Mutating an antibody Fv against a bacterial CSD domain-containing protein

The binder covered a patch of strands and adjoining loops on a bacterial cold-shock domain (CSD) protein, where exposed aromatic side chains lay beside lysines and an arginine. All structures and binding outcomes described here were computed, and none was tested by experiment.

Target sequence: MSDVKIDGTVKWFNPRKGYGFIATPDGRDIFVHYSSISGDGYKTLAEGDSVIFDIVEGDKGLRAENVIPKSASTTEEPVTEEQATEEVES

Starting Fv: VH: QVQLQQSGAELMKPGASVKISCKATGYSIKYSLMEWVKQRPGHGLEWIGEIDPYDGDANYNEKFKGKATFTADTSSNTAYMQLSSLTSEDSAVYYCAREIATSRGSTFYWGQGTSVTVSS VL: DIKMTQSPSSMYASLGERVTITCKASQDIYKFLSWFQQKPGKSPKTLIYRTSNLEDGVPSRFSGSGSGQDYSLTISSLEYEDMGIYYCLQDHSVPLTFGSGTKLEIK

Predicted starting complex, target first:
Amino acid sequence: MSDVKIDGTVKWFNPRKGYGFIATPDGRDIFVHYSSISGDGYKTLAEGDSVIFDIVEGDKGLRAENVIPKSASTTEEPVTEEQATEEVES
Amino acid sequence: QVQLQQSGAELMKPGASVKISCKATGYSIKYSLMEWVKQRPGHGLEWIGEIDPYDGDANYNEKFKGKATFTADTSSNTAYMQLSSLTSEDSAVYYCAREIATSRGSTFYWGQGTSVTVSS
Amino acid sequence: DIKMTQSPSSMYASLGERVTITCKASQDIYKFLSWFQQKPGKSPKTLIYRTSNLEDGVPSRFSGSGSGQDYSLTISSLEYEDMGIYYCLQDHSVPLTFGSGTKLEIK
Repeated sequence: MSDVKIDGTVKWFNPRKGYGFIATPDGRDIFVHYSSISGDGYKTLAEGDSVIFDIVEGDKGLRAENVIPKSASTTEEPVTEEQATEEVES
Repeated sequence: QVQLQQSGAELMKPGASVKISCKATGYSIKYSLMEWVKQRPGHGLEWIGEIDPYDGDANYNEKFKGKATFTADTSSNTAYMQLSSLTSEDSAVYYCAREIATSRGSTFYWGQGTSVTVSS
Repeated sequence: DIKMTQSPSSMYASLGERVTITCKASQDIYKFLSWFQQKPGKSPKTLIYRTSNLEDGVPSRFSGSGSGQDYSLTISSLEYEDMGIYYCLQDHSVPLTFGSGTKLEIK
């Protein structure tokens, strides 16, 4: 039980800034920075994503760490094919 | 209460440089991005770029690379923008704006503006 | 660069009238859109952020909506103090880009 993570839903995440907020079931809004997202490749989140994470007390208040998307976010594809689709977005 | 106090109006000659200050009170600038915006009559609002005062990292609108340079001094809680090689095209009102992150999204708090006039 | 097409460029409306101003982005901006009001000789003032969130101290007659590429600002019942120029801004992608503005006048 010492490794129980907190469930959350991404409220917003701005890829320009590399940060956003995660809502918890108990009504808290927790800051998340892209560097705290687990995994390889380009680290991002989208509004409505389900995640699990740890809450850590930082200098500026609570923040999320070890954020793991609960769904196909781990399907962040190998760079080559995803880069082709990214060219449309910019 | 958050306030952004910009330096006063500047009357400049072509080819000179000017440095506009944006002093923050009510928060520490190291925790928020600072945006810089240009407004000329007939041209609306134009984003010049932004600086992260924490580490000095900046994004410039390509149009303003080589024209604008951002700095920040967290000890005086002040952000700066320098405009170089002034021309009449640089005559405008310049704004700083703090981006404020909230759980509902980012909002913006604007300074009062600094008028720069470049004489012909 | 994301182009923001704002409409109309200017308009006249009567007191108490419903007013709608629109911005269309050239691509999805994922609701990262703000609305500002600027009165003559003043700096812009934030009205709405992230599409629909009302800034503190802004009257409830202002509202925002939209998603994807299409966004709007609505004033439910126009008052004299609402005269000014309105701008939208997308902050999803650099460079941040503004709409060209809407001048709102009372007839």

Numbering ran sequentially along each chain, without an antibody scheme. Binder residues are marked heavy or light, and all others belong to the target. Each trial was built on the parent, the best design so far.

In the starting model, heavy E35, E50 and E99 and light D91 formed salt bridges with target R16, and heavy E99 also paired with K17. The heavy CDR3 loop hydrogen-bonded to K11 and W12, while light F32 and light R50 rested against W12.

Trial 1 made three mutations: T to I at heavy position 102, S to L at heavy position 106, and D to N at light position 91. Predicted binding declined. Heavy L106 traded a hydrogen bond to K17 for packing against W12, N14 and K17. However, heavy positions 102 and 103 lost backbone hydrogen bonds to W12 and K11 respectively, and light position 91 and heavy E35 lost their salt bridges to R16. These losses probably outweighed the packing, and the parent stayed.

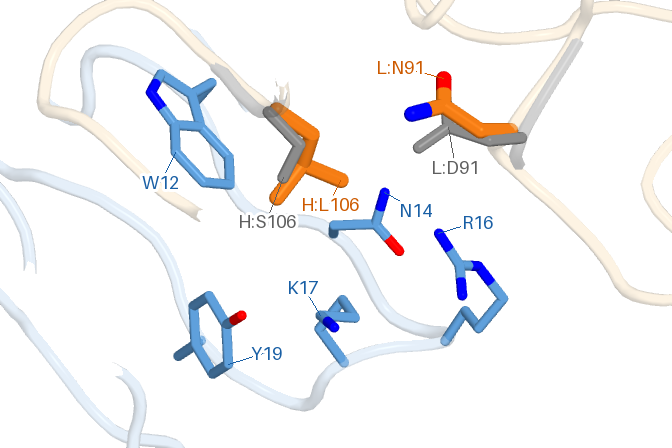
S to L at heavy position 106 and D to N at light position 91, with old side chains gray, new ones orange, and target W12, N14, R16, K17 and Y19 blue. Dashes in these pictures mark polar contacts in a single prediction; the description keeps to bonds found in a majority of the models.

In trial 2, predicted affinity after L to N at heavy position 33 and G to F at heavy position 105 was greatly reduced. Heavy L33 had leaned on K17, and heavy G105 had grazed W12. The variant could not be placed reliably, so the cause remained unclear.

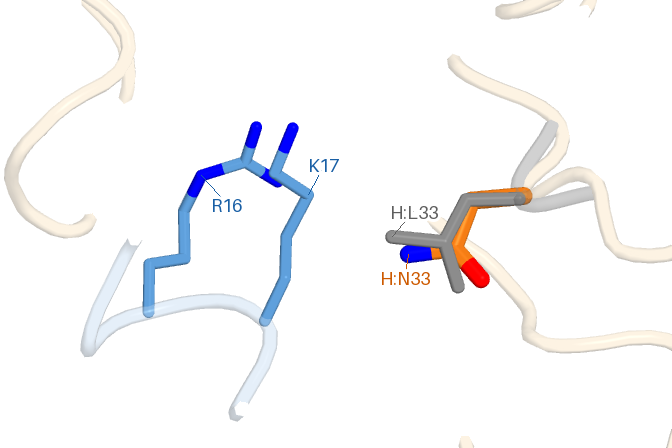
L to N at heavy position 33, near target R16 and K17.

Swapped into the parent in trial 3, Y to M at heavy position 31 and H to L at light position 92 boosted modelled binding. Both kept their partners, K60 and P15 respectively, so the contacts did not explain the gain. Leucine may have suited the nonpolar proline ring better, but neither mutation was tested alone. Both were carried forward.

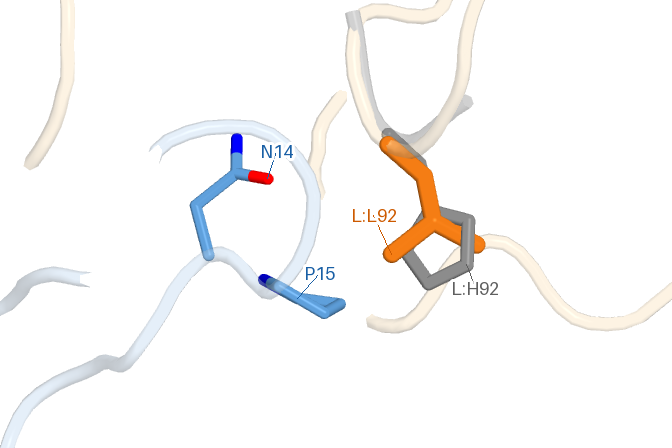
H to L at light position 92, near target N14 and P15.

With E to W at heavy position 99, S to I at heavy position 103 and K to R at light position 31, trial 4 left the parent as the far better predicted binder. In the parent, heavy E99 paired with R16 and K17, heavy S103 hydrogen-bonded to D29, and light K31 paired with E47. No dependable pose emerged. Arginine preserved the charge, making the lost acid and hydroxyl the likelier causes.

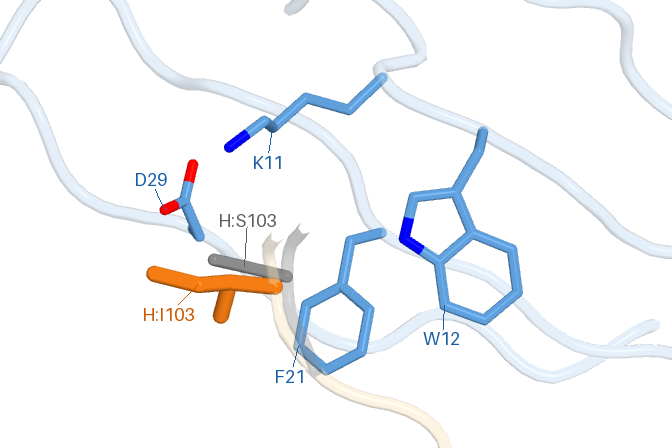
S to I at heavy position 103, with target K11, W12, F21 and D29.

What E to D at heavy position 50 and G to A at heavy position 105 did in trial 5 was sharply reduce predicted binding. The pose became uncertain despite the modest chemistry. The shorter acid may have fallen short of R16, or the loop beside W12 may have needed glycine's flexibility.

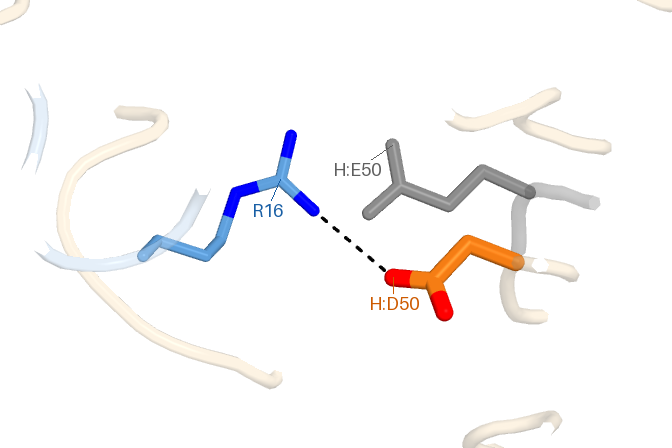
E to D at heavy position 50, beside target R16.

Trial 6 introduced T to W at heavy position 102, S to F at heavy position 103, and F to S at light position 32. The computed outcome was a steep decline, with no trustworthy pose. Large rings might have crowded the stretch that hydrogen-bonded to K11 and W12, while serine removed the light-chain ring that had covered W12, F13 and N14.

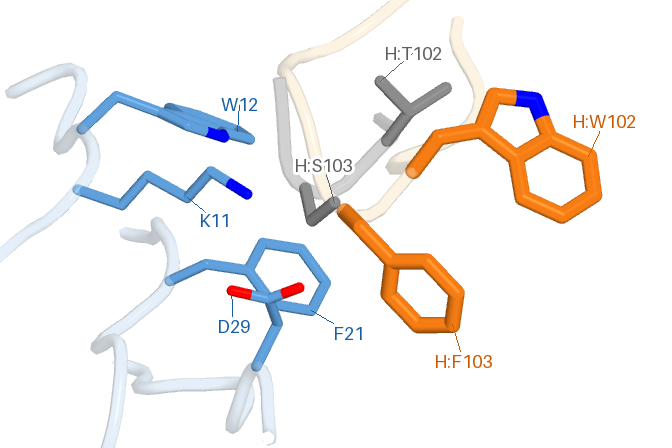
T to W at heavy position 102 and S to F at heavy position 103, with target K11, W12, F21 and D29.

In trial 7, expected affinity after E to Y at heavy position 99 and K to T at light position 31 was much lower. Both mutations removed charges that had formed salt bridges, the first with R16 and K17 and the second with E47. That plausibly explained the drop, although the variant's placement was too uncertain to check.

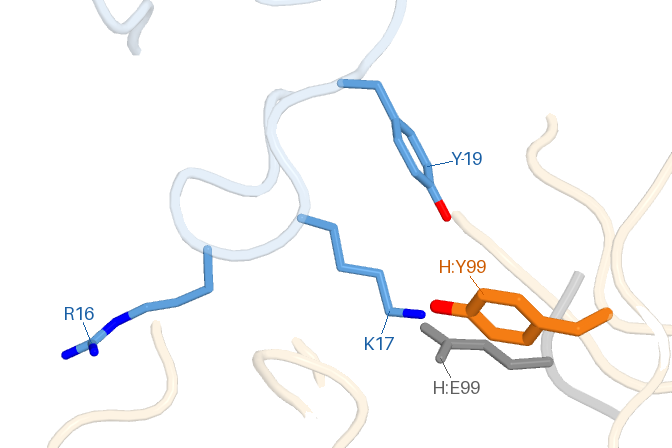
E to Y at heavy position 99, with target R16, K17 and Y19.

Placed in the parent in trial 8, L to W at heavy position 33 and R to S at heavy position 104 strengthened predicted binding. In this parent heavy L33 only brushed R16, whereas tryptophan lay against K17. Heavy position 104 stayed in marginal contact with K11 and W12, though removing a positive charge near K11 may have helped too. The variant became the parent.

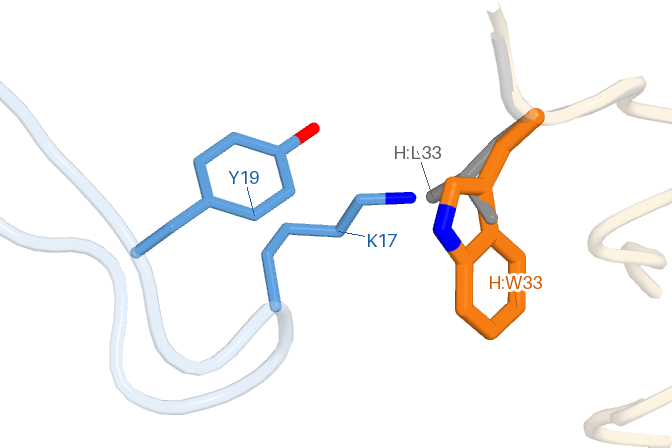
L to W at heavy position 33, near target K17 and Y19.

With N to Q at heavy position 59 and S to W at heavy position 104, trial 9 roughly matched the parent in modelled binding. Neither amide at heavy position 59 made a lasting contact. The tryptophan settled against K11 with no evident net benefit, and the parent was kept.

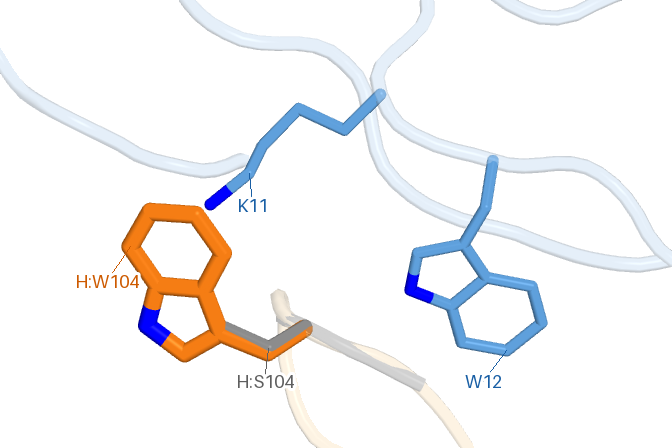
S to W at heavy position 104, near target K11 and W12.

In trial 10, the effect of W to T at heavy position 33, S to L at heavy position 106 and E to Q at light position 55 was to boost predicted binding. Heavy T33 replaced packing on K17 with a hydrogen bond. Where heavy S106 had only skimmed W12, leucine nestled among W12, N14, K17 and Y19, whose rings and lysine methylenes offered a nonpolar surface. Light position 55 had no stable contact before or after. Elsewhere, light R50 gained a hydrogen bond to the K11 backbone, and heavy E50 lost a salt bridge to K17. All three mutations were carried forward. The same leucine had appeared in trial 1, suggesting that its companions or the different parent accounted for that decline.

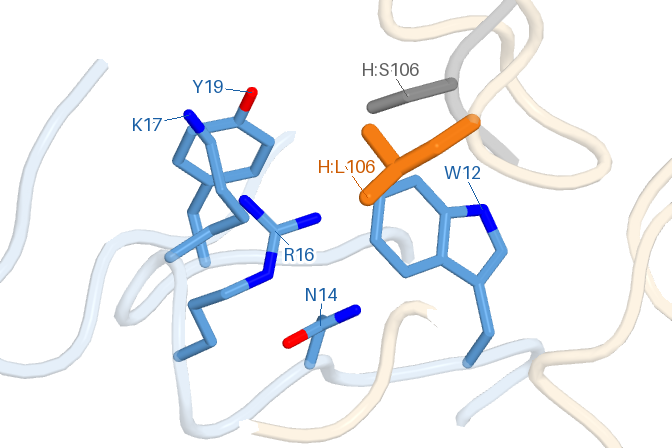
S to L at heavy position 106, with target W12, N14, R16, K17 and Y19.

Trial 11 changed N to V at heavy position 59, E to K at heavy position 99, and F to P at light position 32. The predicted outcome was a large decline, and no reliable complex formed in the model. Heavy N59 had made no steady contact. More likely, the new lysine repelled R16 and K17, or proline gave up the packing on W12, F13 and N14.

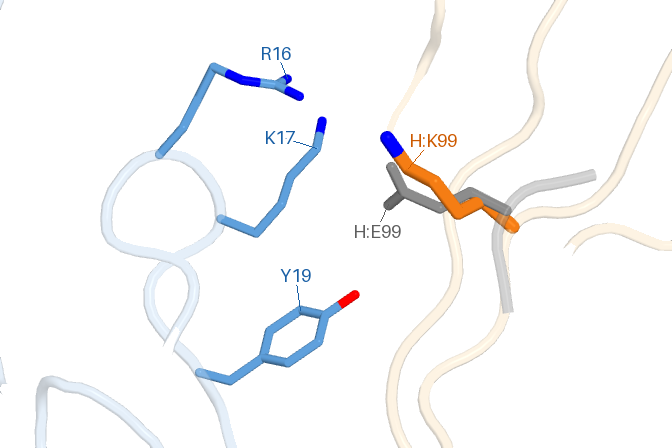
E to K at heavy position 99, with target R16, K17 and Y19.

In trial 12, computed affinity after E to L at heavy position 99 and S to R at heavy position 104 was greatly reduced. Heavy L99 still touched K17 but could not form the salt bridges to R16 and K17, and heavy L106 lost its packing on K17. Heavy position 104 remained peripheral and had held arginine in earlier parents, so the missing acid was probably the main cost.

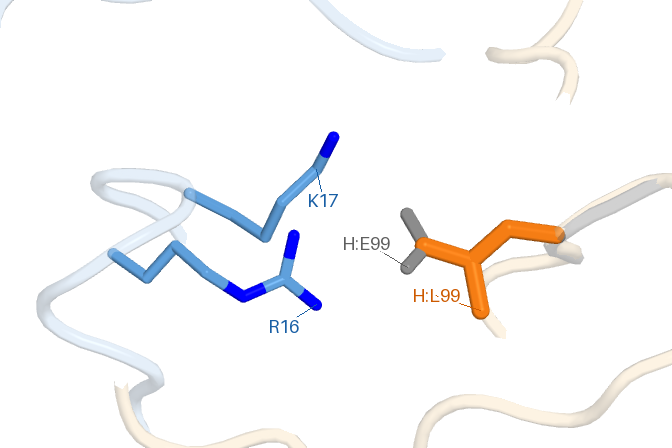
E to L at heavy position 99, beside target R16 and K17.

Swapped into the parent in trial 13, D to S at heavy position 52 and S to L at heavy position 103 impaired predicted binding. Heavy position 52 had no persistent contact either way. Heavy L103 kept the backbone hydrogen bonds and the packing on F21 and D29, but lost the hydrogen bond to D29. The binder shifted, with heavy I100 and L103 meeting target E89 and S90 at the C terminus, while heavy M31 left K60 and light R50 lost its bond to K11. The small hydroxyl side chain may have helped hold the loop in place.

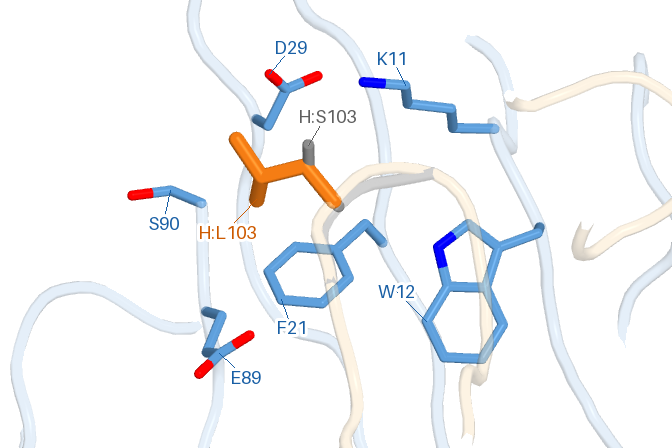
S to L at heavy position 103, with target K11, W12, F21, D29, E89 and S90.

With T to L at heavy position 33 and L to A at heavy position 106, trial 14 left the parent far ahead in expected binding. Heavy L33 could not keep the hydrogen bond to K17, heavy A106 scarcely reached W12 and K17, and light R50 lost its bond to K11. This suggested that the two positions mattered, without separating their contributions.

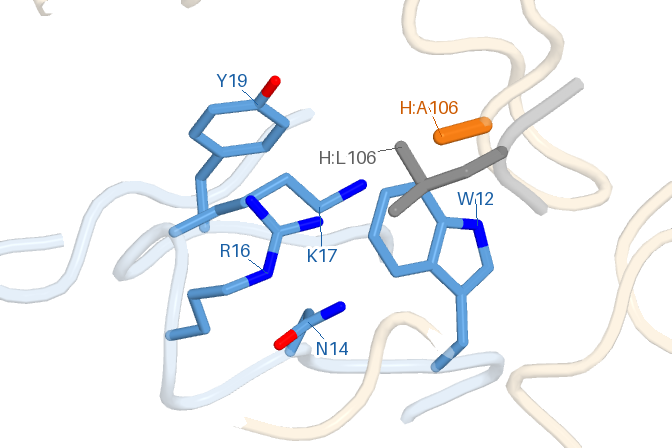
L to A at heavy position 106, with target W12, N14, R16, K17 and Y19.

Trial 15 combined N to R at heavy position 59, G to M at heavy position 105, and S to E at light position 93. Modelled binding declined. Heavy R59 newly hydrogen-bonded to the R16 backbone but brought a like charge close to that residue, while the other two positions stayed marginal. Light L92 gained a backbone bond to R16, and heavy A101 moved from Y19 to K17. Heavy M31 lost K60, and heavy T33 lost its bond to K17. Repulsion and lost contacts may have outweighed the new bonds.

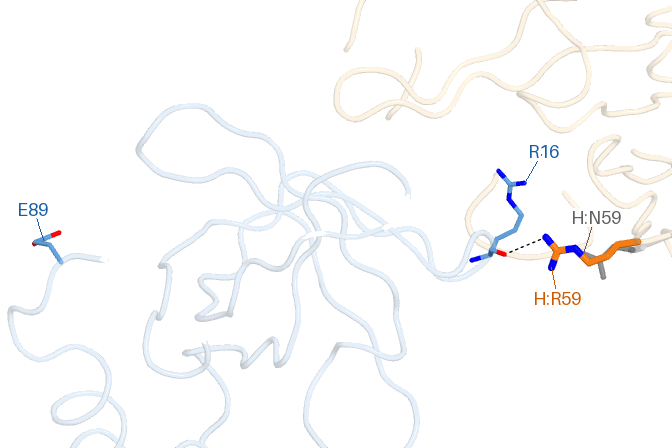
N to R at heavy position 59, with target R16 and E89.

The best design came from trial 10. It had a confidently modelled interface and was predicted to bind far better than the start. Its new residues were heavy M31, T33, S104 and L106, and light Q55 and L92.

Final Fv: VH: QVQLQQSGAELMKPGASVKISCKATGYSIKMSTMEWVKQRPGHGLEWIGEIDPYDGDANYNEKFKGKATFTADTSSNTAYMQLSSLTSEDSAVYYCAREIATSSGLTFYWGQGTSVTVSS VL: DIKMTQSPSSMYASLGERVTITCKASQDIYKFLSWFQQKPGKSPKTLIYRTSNLQDGVPSRFSGSGSGQDYSLTISSLEYEDMGIYYCLQDLSVPLTFGSGTKLEIK

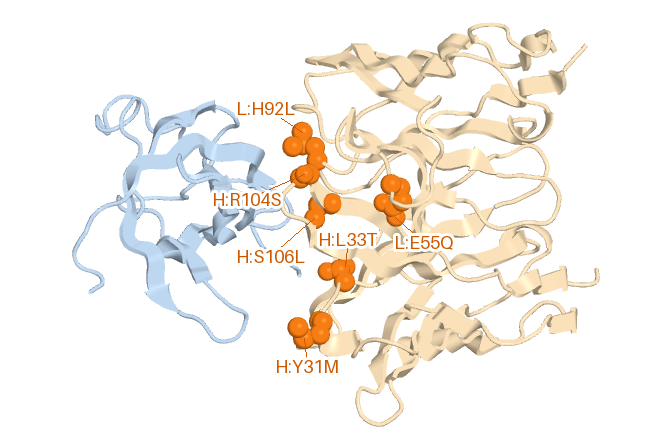
The final complex, with the target pale blue, the binder pale orange, and side chains that differ from the start as orange spheres.

Because the mutations came in groups, lessons about single positions remained inferences. The predictions favored acids around target R16 and K17, most clearly glutamate at heavy position 99, supported by heavy E50 and light D91. Around W12 they favored nonpolar packing from heavy L106 and light F32, with light K31 and R50 pairing with target E47. Along the strands they favored small residues: heavy T102 and S103 for hydrogen bonding, and heavy G105. Heavy T33 suited K17, while hydrophobic heavy M31 and light L92 suited K60 and P15. They disfavored designs that removed or shortened the acids, enlarged heavy positions 102, 103 or 105, cut heavy L106 back to alanine, or added positive charge beside R16.